The target was an HNH domain-containing protein from Planctomycetota.

Target sequence: MLEKKRMKAEKPCVLCEVDPAFNEHHLIPRHCHRKTWWKKRFAKEEMQRTISVCKMCHRSIHNLIPDEKKLGRDYFTIERLKAHPAFANYLVWKRRRM

Starting nanobody (VHH), numbered sequentially along the chain: EVQLVESGGGLVQPGGSLRLSCAASGFTDNNYFSHWVRQAPGKGLEWIGRIGPSGFTIYAPSLKSLVTISRDNSKNTLYLQMNSLRAEDTATYYCVRQDIYTSTIEEGHWGQGTTVTVSS

Predicted structure:
Amino acid sequence: MLEKKRMKAEKPCVLCEVDPAFNEHHLIPRHCHRKTWWKKRFAKEEMQRTISVCKMCHRSIHNLIPDEKKLGRDYFTIERLKAHPAFANYLVWKRRRM
Amino acid sequence: EVQLVESGGGLVQPGGSLRLSCAASGFTDNNYFSHWVRQAPGKGLEWIGRIGPSGFTIYAPSLKSLVTISRDNSKNTLYLQMNSLRAEDTATYYCVRQDIYTSTIEEGHWGQGTTVTVSS
Repeated sequence: MLEKKRMKAEKPCVLCEVDPAFNEHHLIPRHCHRKTWWKKRFAKEEMQRTISVCKMCHRSIHNLIPDEKKLGRDYFTIERLKAHPAFANYLVWKRRRM
Repeated sequence: EVQLVESGGGLVQPGGSLRLSCAASGFTDNNYFSHWVRQAPGKGLEWIGRIGPSGFTIYAPSLKSLVTISRDNSKNTLYLQMNSLRAEDTATYYCVRQDIYTSTIEEGHWGQGTTVTVSS
């Protein structure tokens, strides 16, 4: 398989930066989009924002921050998400295994 | 508004080393993957490696021991260090900034390229 072909198909996970992206994570979970608290504070475009993440990072977000309202209220940017103490420790662990 | 300019290319002897620079303007933060890509005459694009927002680097396996990507955020400049150059490294070298929202490297912001020629 030629390296050029892999390059075209590969988008990196924006959280770990190591693995290929697998799916899209809504920074503000869809559960939150119809709720008044988010509607008053965010434009529609902001609420629809996604980031490309690998399987493990996507699973870890939801495992470590299972309360979707807390996720959407407190961790709605990449910077905030990376600063979550347990998720930050997970990212250090994942990058070391490279 | 966003601009990338590569420099540092030129003629170099086999076995030599060269550092390429990519000066960026119009960017406001580090939320990009930065790639180096090259194209040898008459050939397709070849991915060299990337540096991510956190500074983590990944290289093409065939080039891993020969290249180093680094970044100086205070100068908005990306670097490619190349060692033990061979004739097959003759190419036009491009830096590419891939927004975290883009799906491919080709959709990113591309510089115009700088040409490296490895010849006796």

Every structure and every effect on binding described here came from computation, and none was measured in an experiment.

The first design, F33->E + R50->K + S54->R, was expected to reduce affinity sharply relative to the starting nanobody. Originally, F33 in CDR1 lay against the target's P12, V14 and E17. In CDR2, R50 touched target P12 and hydrogen-bonded to the backbone of E17 and V18, while S54 hydrogen-bonded to target E17, K82 and R95. The variant could not be placed reliably on the target, and the loss could not be assigned to any one replacement. The start remained the running best.

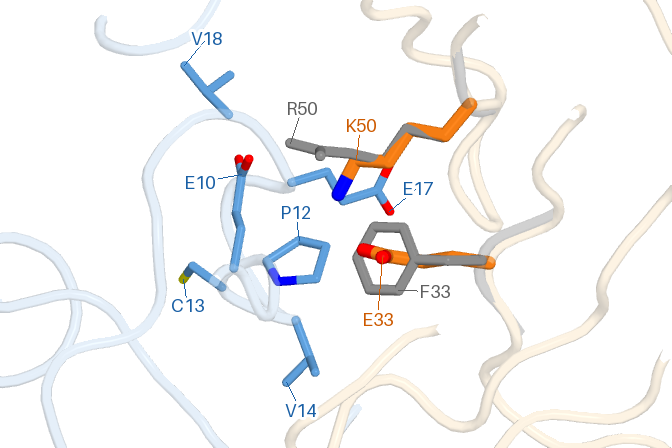
R50->K + F33->E laid onto the starting pose, with old side chains in gray, new ones in orange and target residues, including P12, V14, E17 and V18, in blue. Throughout, dashed lines are the polar contacts of just the one model drawn; the discussion ignores those that don't recur across predictions.

F33->L on its own was also expected to hurt badly. Leucine kept the position hydrophobic, yet no dependable binding arrangement emerged. This suggested that the patch formed by target P12, V14 and E17 suited the broad, flat face of a ring better than a smaller, branched side chain.

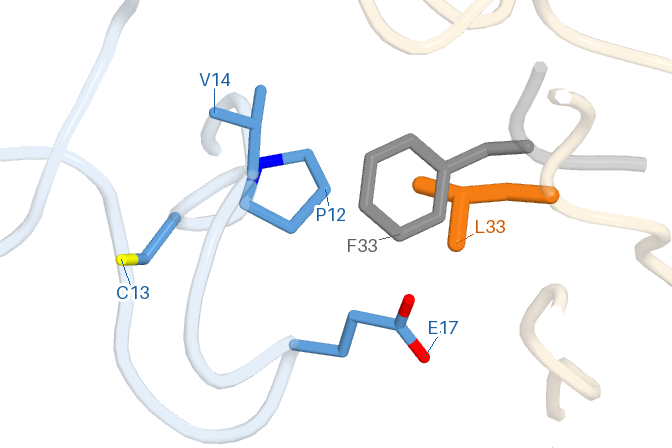
F33->L beside target P12, C13, V14 and E17.

With G52->P in CDR2, a large drop in affinity was expected. The glycine had only grazed target E17, and the variant's placement was uncertain. Proline restricts the backbone far more than glycine does, so it may have distorted the loop that presented the binder's P53 and S54 to that glutamate.

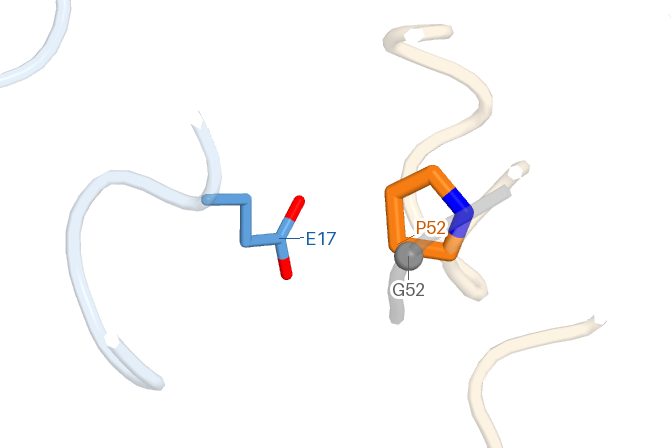
G52->P next to target E17.

N31->D, in CDR1, was expected to reduce affinity. The asparagine sat at the fringe of the interface, just within reach of target E79. Aspartate has nearly the same shape but a negative charge, so repulsion from E79 was a plausible cause, although there was no trustworthy model of the new complex to confirm it.

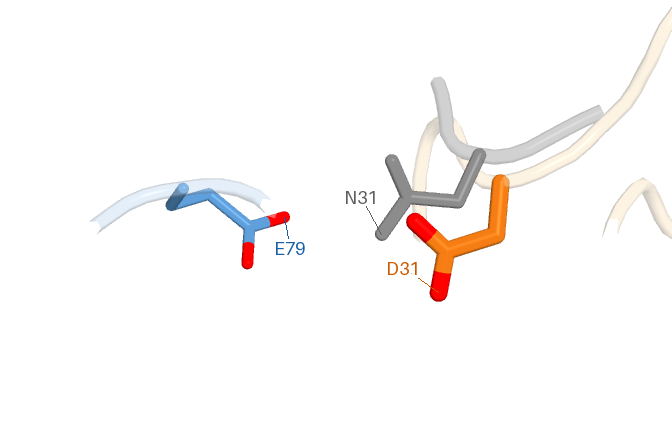
N31->D overlaid on the starting pose near target E79.

The replacement F33->Y was expected to hurt, though less than leucine at this position. Tyrosine retained the ring that had covered target P12, V14 and E17, which may have limited the damage. Its added hydroxyl needs room and a hydrogen-bond partner and perhaps lacked them here, but the new contacts could not be established.

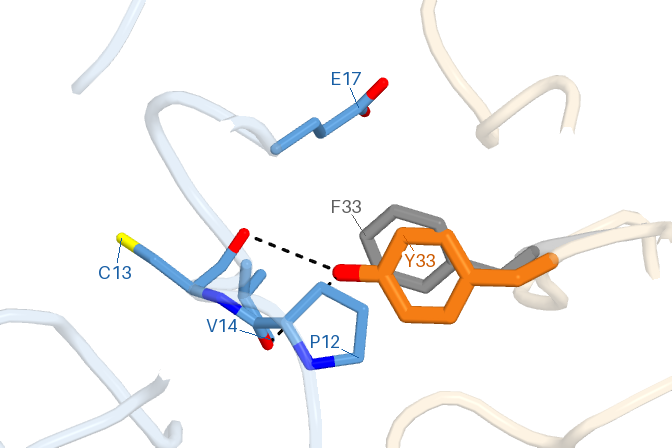
F33->Y with target P12, C13, V14 and E17.

Combining F33->Y + R50->Y + F56->D was expected to reduce affinity greatly. Besides adding the hydroxyl at position 33, it removed the arginine that bonded to the target backbone at E17 and V18, and put a carboxylate where F56 had rested on target V18, R95 and M98. No convincing complex was predicted. Since F33->Y alone cost less, one or both CDR2 replacements probably added to the loss.

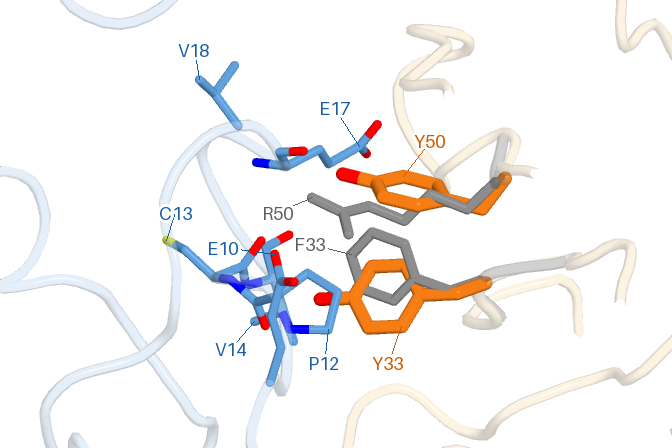
F33->Y + R50->Y laid onto the starting pose, near target P12, V14, E17 and V18.

I58->H in CDR2 was expected to hurt binding. The isoleucine had made only glancing contact with target E17 and M98, and the histidine variant had no well-defined position on the target. These contacts did not explain the result.

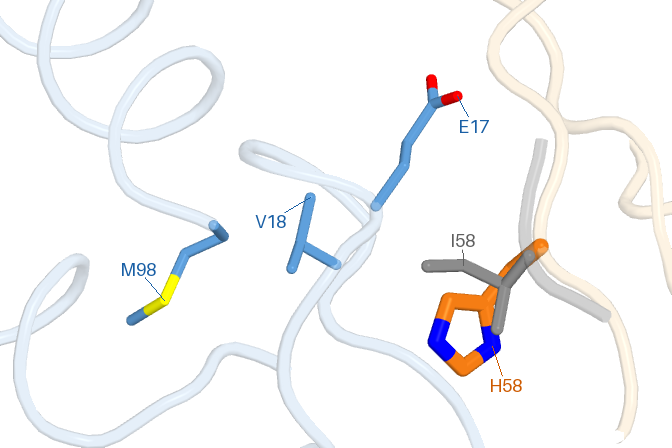
I58->H near target E17, V18 and M98.

In CDR3, Y101->L was expected to lower affinity. The tyrosine had leaned on target R49, and aromatic rings often pair well with arginine's flat, charged end. Leucine offers less surface and no ring, a possible reason for the loss, though its own contacts remained unresolved.

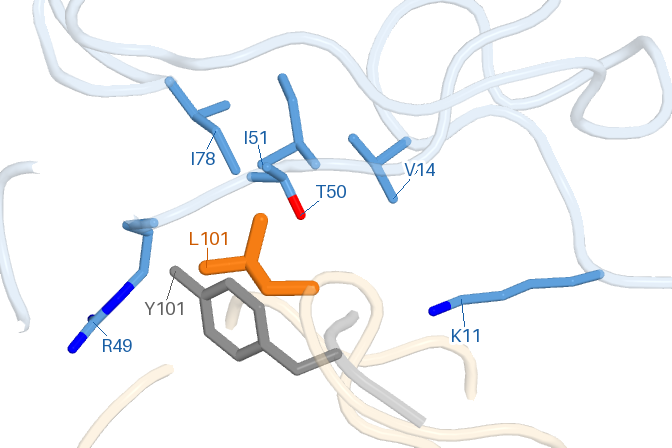
Y101->L overlaid on the starting pose, with target R49, I51 and I78 among its neighbours.

A large loss of affinity was expected from F33->N. The small, polar amide was presumably a poor substitute for phenylalanine against the nonpolar side chains of target P12 and V14. As with leucine at this position, the nanobody could no longer be placed with any certainty.

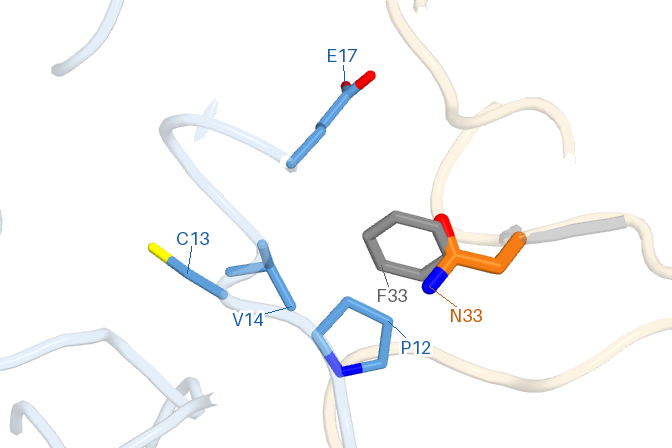
F33->N laid onto the starting pose beside target P12, V14 and E17.

The design F33->K + Q98->D + I105->W was expected to hurt. Along with the ring at position 33, it changed the CDR3 residues Q98, which had brushed target K11 and P12, and I105, which had rested on target M7. The penalty was smaller than for F33->L or F33->N, but with no reliable structure and the replacements made together, the reason was unclear. The starting nanobody was still the running best.

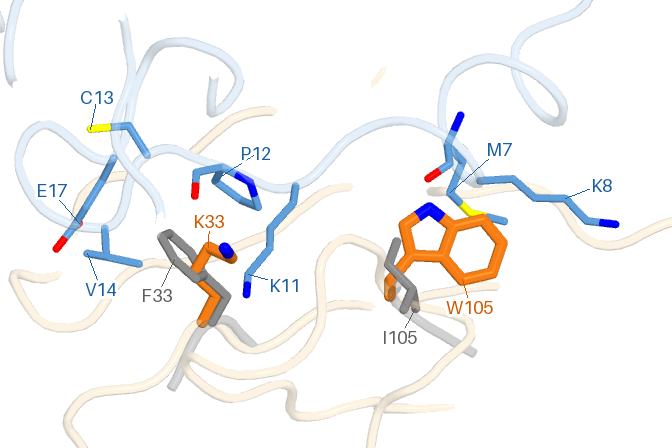
F33->K + I105->W overlaid on the starting pose, near target M7, K11, P12, V14 and E17.

I100->V, in CDR3, was expected to enhance affinity. Valine, one carbon smaller, kept the isoleucine's packing against target V14 and I78, although the backbone hydrogen bond to target K11 was absent from this model. Elsewhere, the binder's framework W47 gained contact with target A9, and its F56 lost contact with target M98. The smaller side chain may have let the nanobody settle a little differently. This design became the running best.

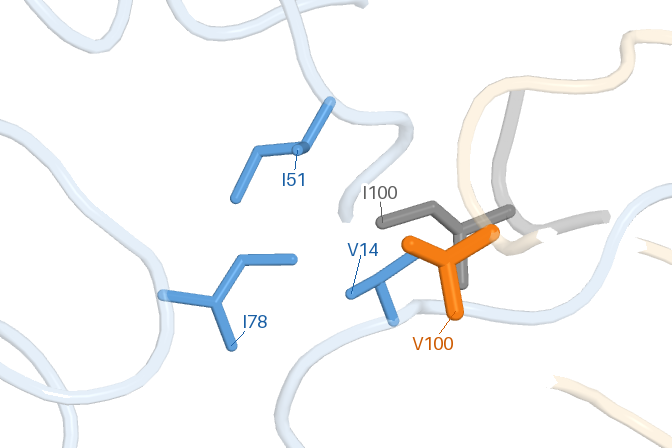
I100->V among target V14, I51 and I78.

Added to that design, S54->K was expected to hurt severely. The serine had hydrogen-bonded to target E17 through both its backbone and its hydroxyl, whereas the variant gave no credible pose. Lysine might seem a natural partner for a glutamate, but target K82 and R95 also lay close by, and a long, positive side chain probably met crowding or repulsion there.

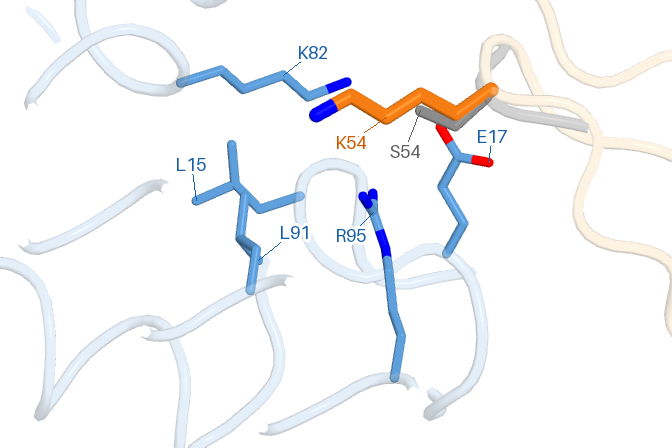
S54->K laid onto the running best's pose, near target E17, K82 and R95.

F56->V in CDR2 was expected to help. In the running best, the phenylalanine lay against target V18 and R95. Valine kept R95, gave up V18, and reached target E17 and M98. A compact hydrophobic group apparently fitted among these long side chains better than the ring did. The replacement was carried forward with I100->V.

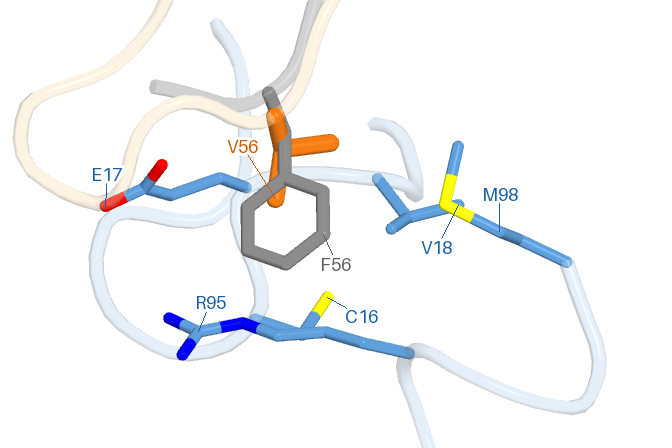
F56->V with target E17, V18, R95 and M98.

Affinity was expected to fall with S54->M. Methionine preserved the backbone hydrogen bond to target E17, but the serine's side-chain hydrogen bonds to target E17 and R95 gave way to simple packing against the same residues. In such a charged spot, nonpolar contact seemed an inadequate exchange for a hydroxyl, and the serine stayed.

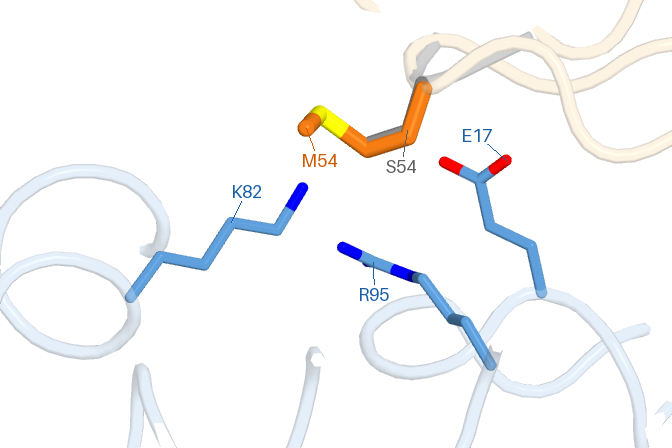
S54->M beside target E17, K82 and R95.

R50->M was expected to reduce affinity steeply. Methionine still touched target P12, but it could not donate the hydrogen bonds that arginine had made to the backbone of target E17 and V18. Nearby, the binder's V56 exchanged target R95 for V18, and its I58 lost contact with target V18. Because the P12 contact survived, the arginine's value most likely lay in its polar tip.

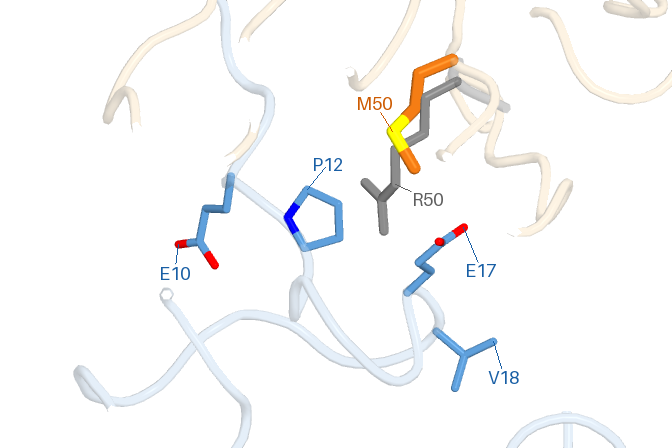
R50->M with target E10, P12, E17 and V18.

Together, the CDR3 replacements Y101->W + S103->D + E107->D were expected to enhance affinity. Tryptophan presented a larger ring system to target R49, I51 and I78, all of which the tyrosine also touched in the running best. D103 formed a salt bridge with target K11, which the serine had scarcely reached, while position 107 had no lasting target contact before or after. The binder's N31 also gained packing against target I78, and its T102 lost a backbone hydrogen bond to target K11. The larger ring and the charge pair were both plausible contributors, but neither was tested alone. All three replacements entered the running best.

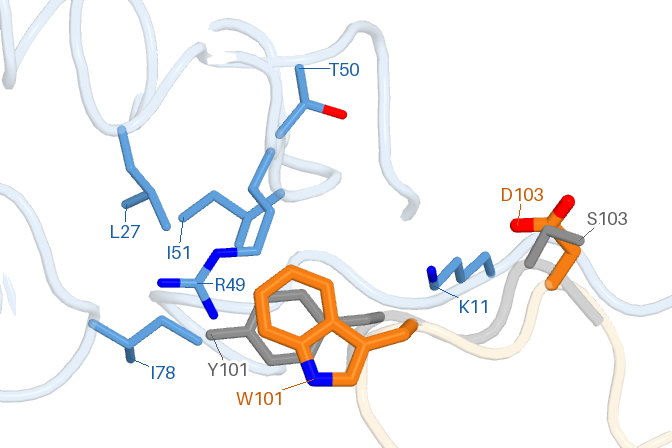
Y101->W + S103->D near target K11, R49, I51 and I78.

On this background, F33->V was expected to hurt greatly. Valine held on to target P12 but no longer reached V14 or E17, supporting the idea that the phenylalanine was needed to span the patch. Contacts appeared in CDR3: the binder's T102 regained its backbone bond to target K11, and target K4 packed against binder E106 and formed a salt bridge with binder D107. They did not make up the difference.

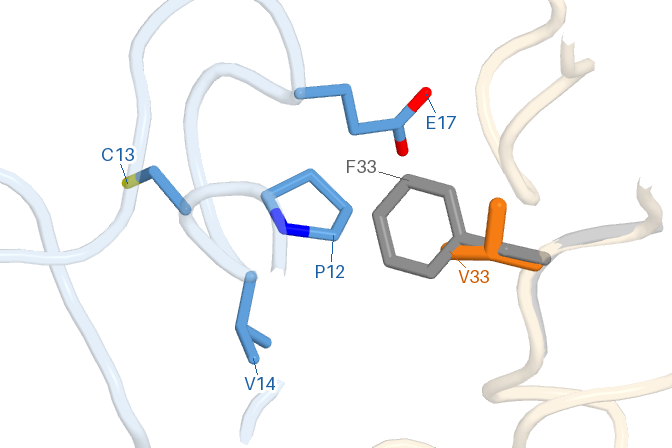
F33->V beside target P12, C13, V14 and E17.

For S54->D, the expectation was a large reduction in affinity. In the running best, the serine hydrogen-bonded to target E17, K82 and R95. Aspartate could in principle have paired with the basic residues, but it would also have sat next to the negative E17, and no reliable complex was found. Taken with lysine and methionine, this pointed to a site that suited a small, neutral group able both to donate and to accept hydrogen bonds.

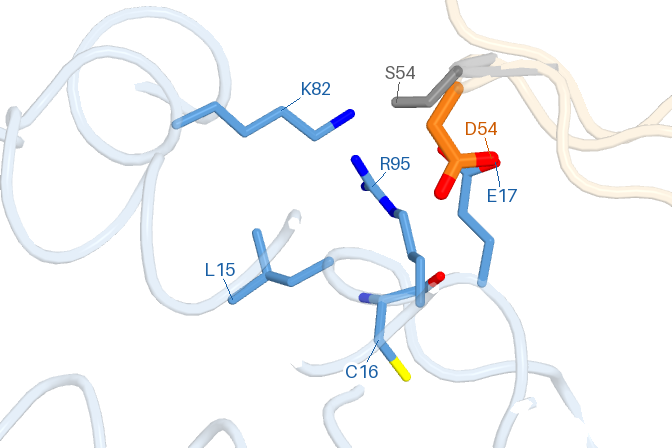
S54->D overlaid on the running best's pose, near target E17, K82 and R95.

E106->R in CDR3 was expected to hurt substantially. The glutamate had lain against target M7, and the variant's binding position was left uncertain. That stretch of the target was rich in lysines, including K4, so reversing the charge may have turned attraction into repulsion. The glutamate was retained.

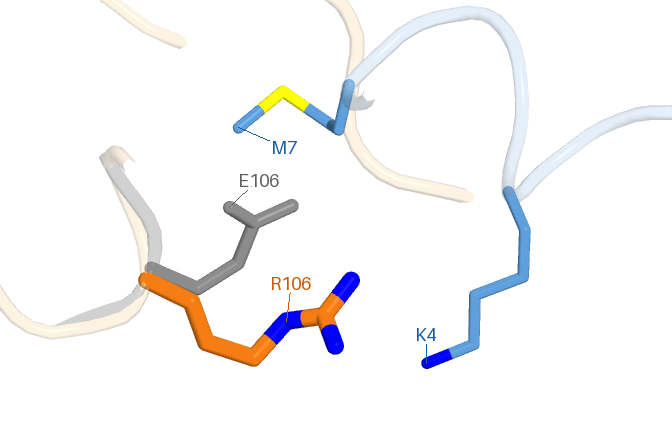
E106->R laid onto the running best's pose beside target K4 and M7.

The best design overall carried F56->V + I100->V + Y101->W + S103->D + E107->D. It was expected to bind far better than the starting nanobody, and its interface was predicted with confidence.

Final sequence: EVQLVESGGGLVQPGGSLRLSCAASGFTDNNYFSHWVRQAPGKGLEWIGRIGPSGVTIYAPSLKSLVTISRDNSKNTLYLQMNSLRAEDTATYYCVRQDVWTDTIEDGHWGQGTTVTVSS

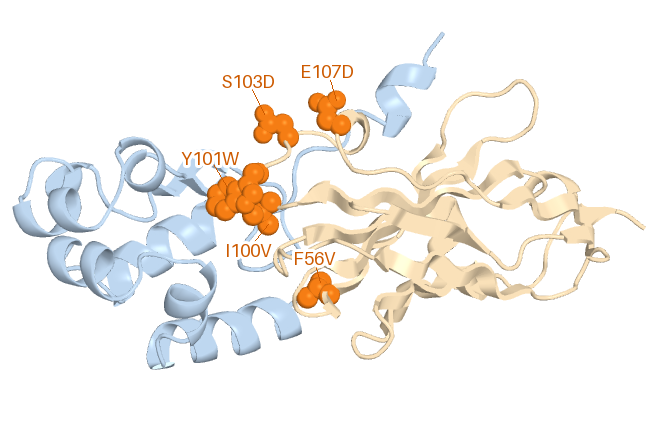
The whole final complex, with the target in pale blue, the binder in pale orange and the side chains that differ from the start as orange spheres.

The predictions favored a binder that kept F33, R50 and S54 gathered around target E17. Position 33 did best with phenylalanine spanning target P12, V14 and E17, position 50 with arginine bonding to the target backbone, and position 54 with serine among target E17, K82 and R95. At binder positions 56 and 100, compact valines were preferred to the larger originals. In the final model, V56 lay against target E17, R95 and M98, while V100 touched target V14 and again made the backbone bond to K11.

The favored CDR3 combined a large aromatic residue at 101, against target R49, I51 and I78, with an aspartate at 103 facing target K11, although these were only assessed as part of a group. Target M7 was covered by the binder's I105 and E106 together with framework V37 and L45, and binder N31 hydrogen-bonded to target E79.

The binder changes that the predictions argued against were smaller or more polar residues at 33, loss of the hydrogen-bonding tip at 50, proline at 52, and bulk or either charge at 54. They also disfavored histidine at 58, leucine at 101, and charges placed near like charges on the target, as with aspartate at 31 and arginine at 106.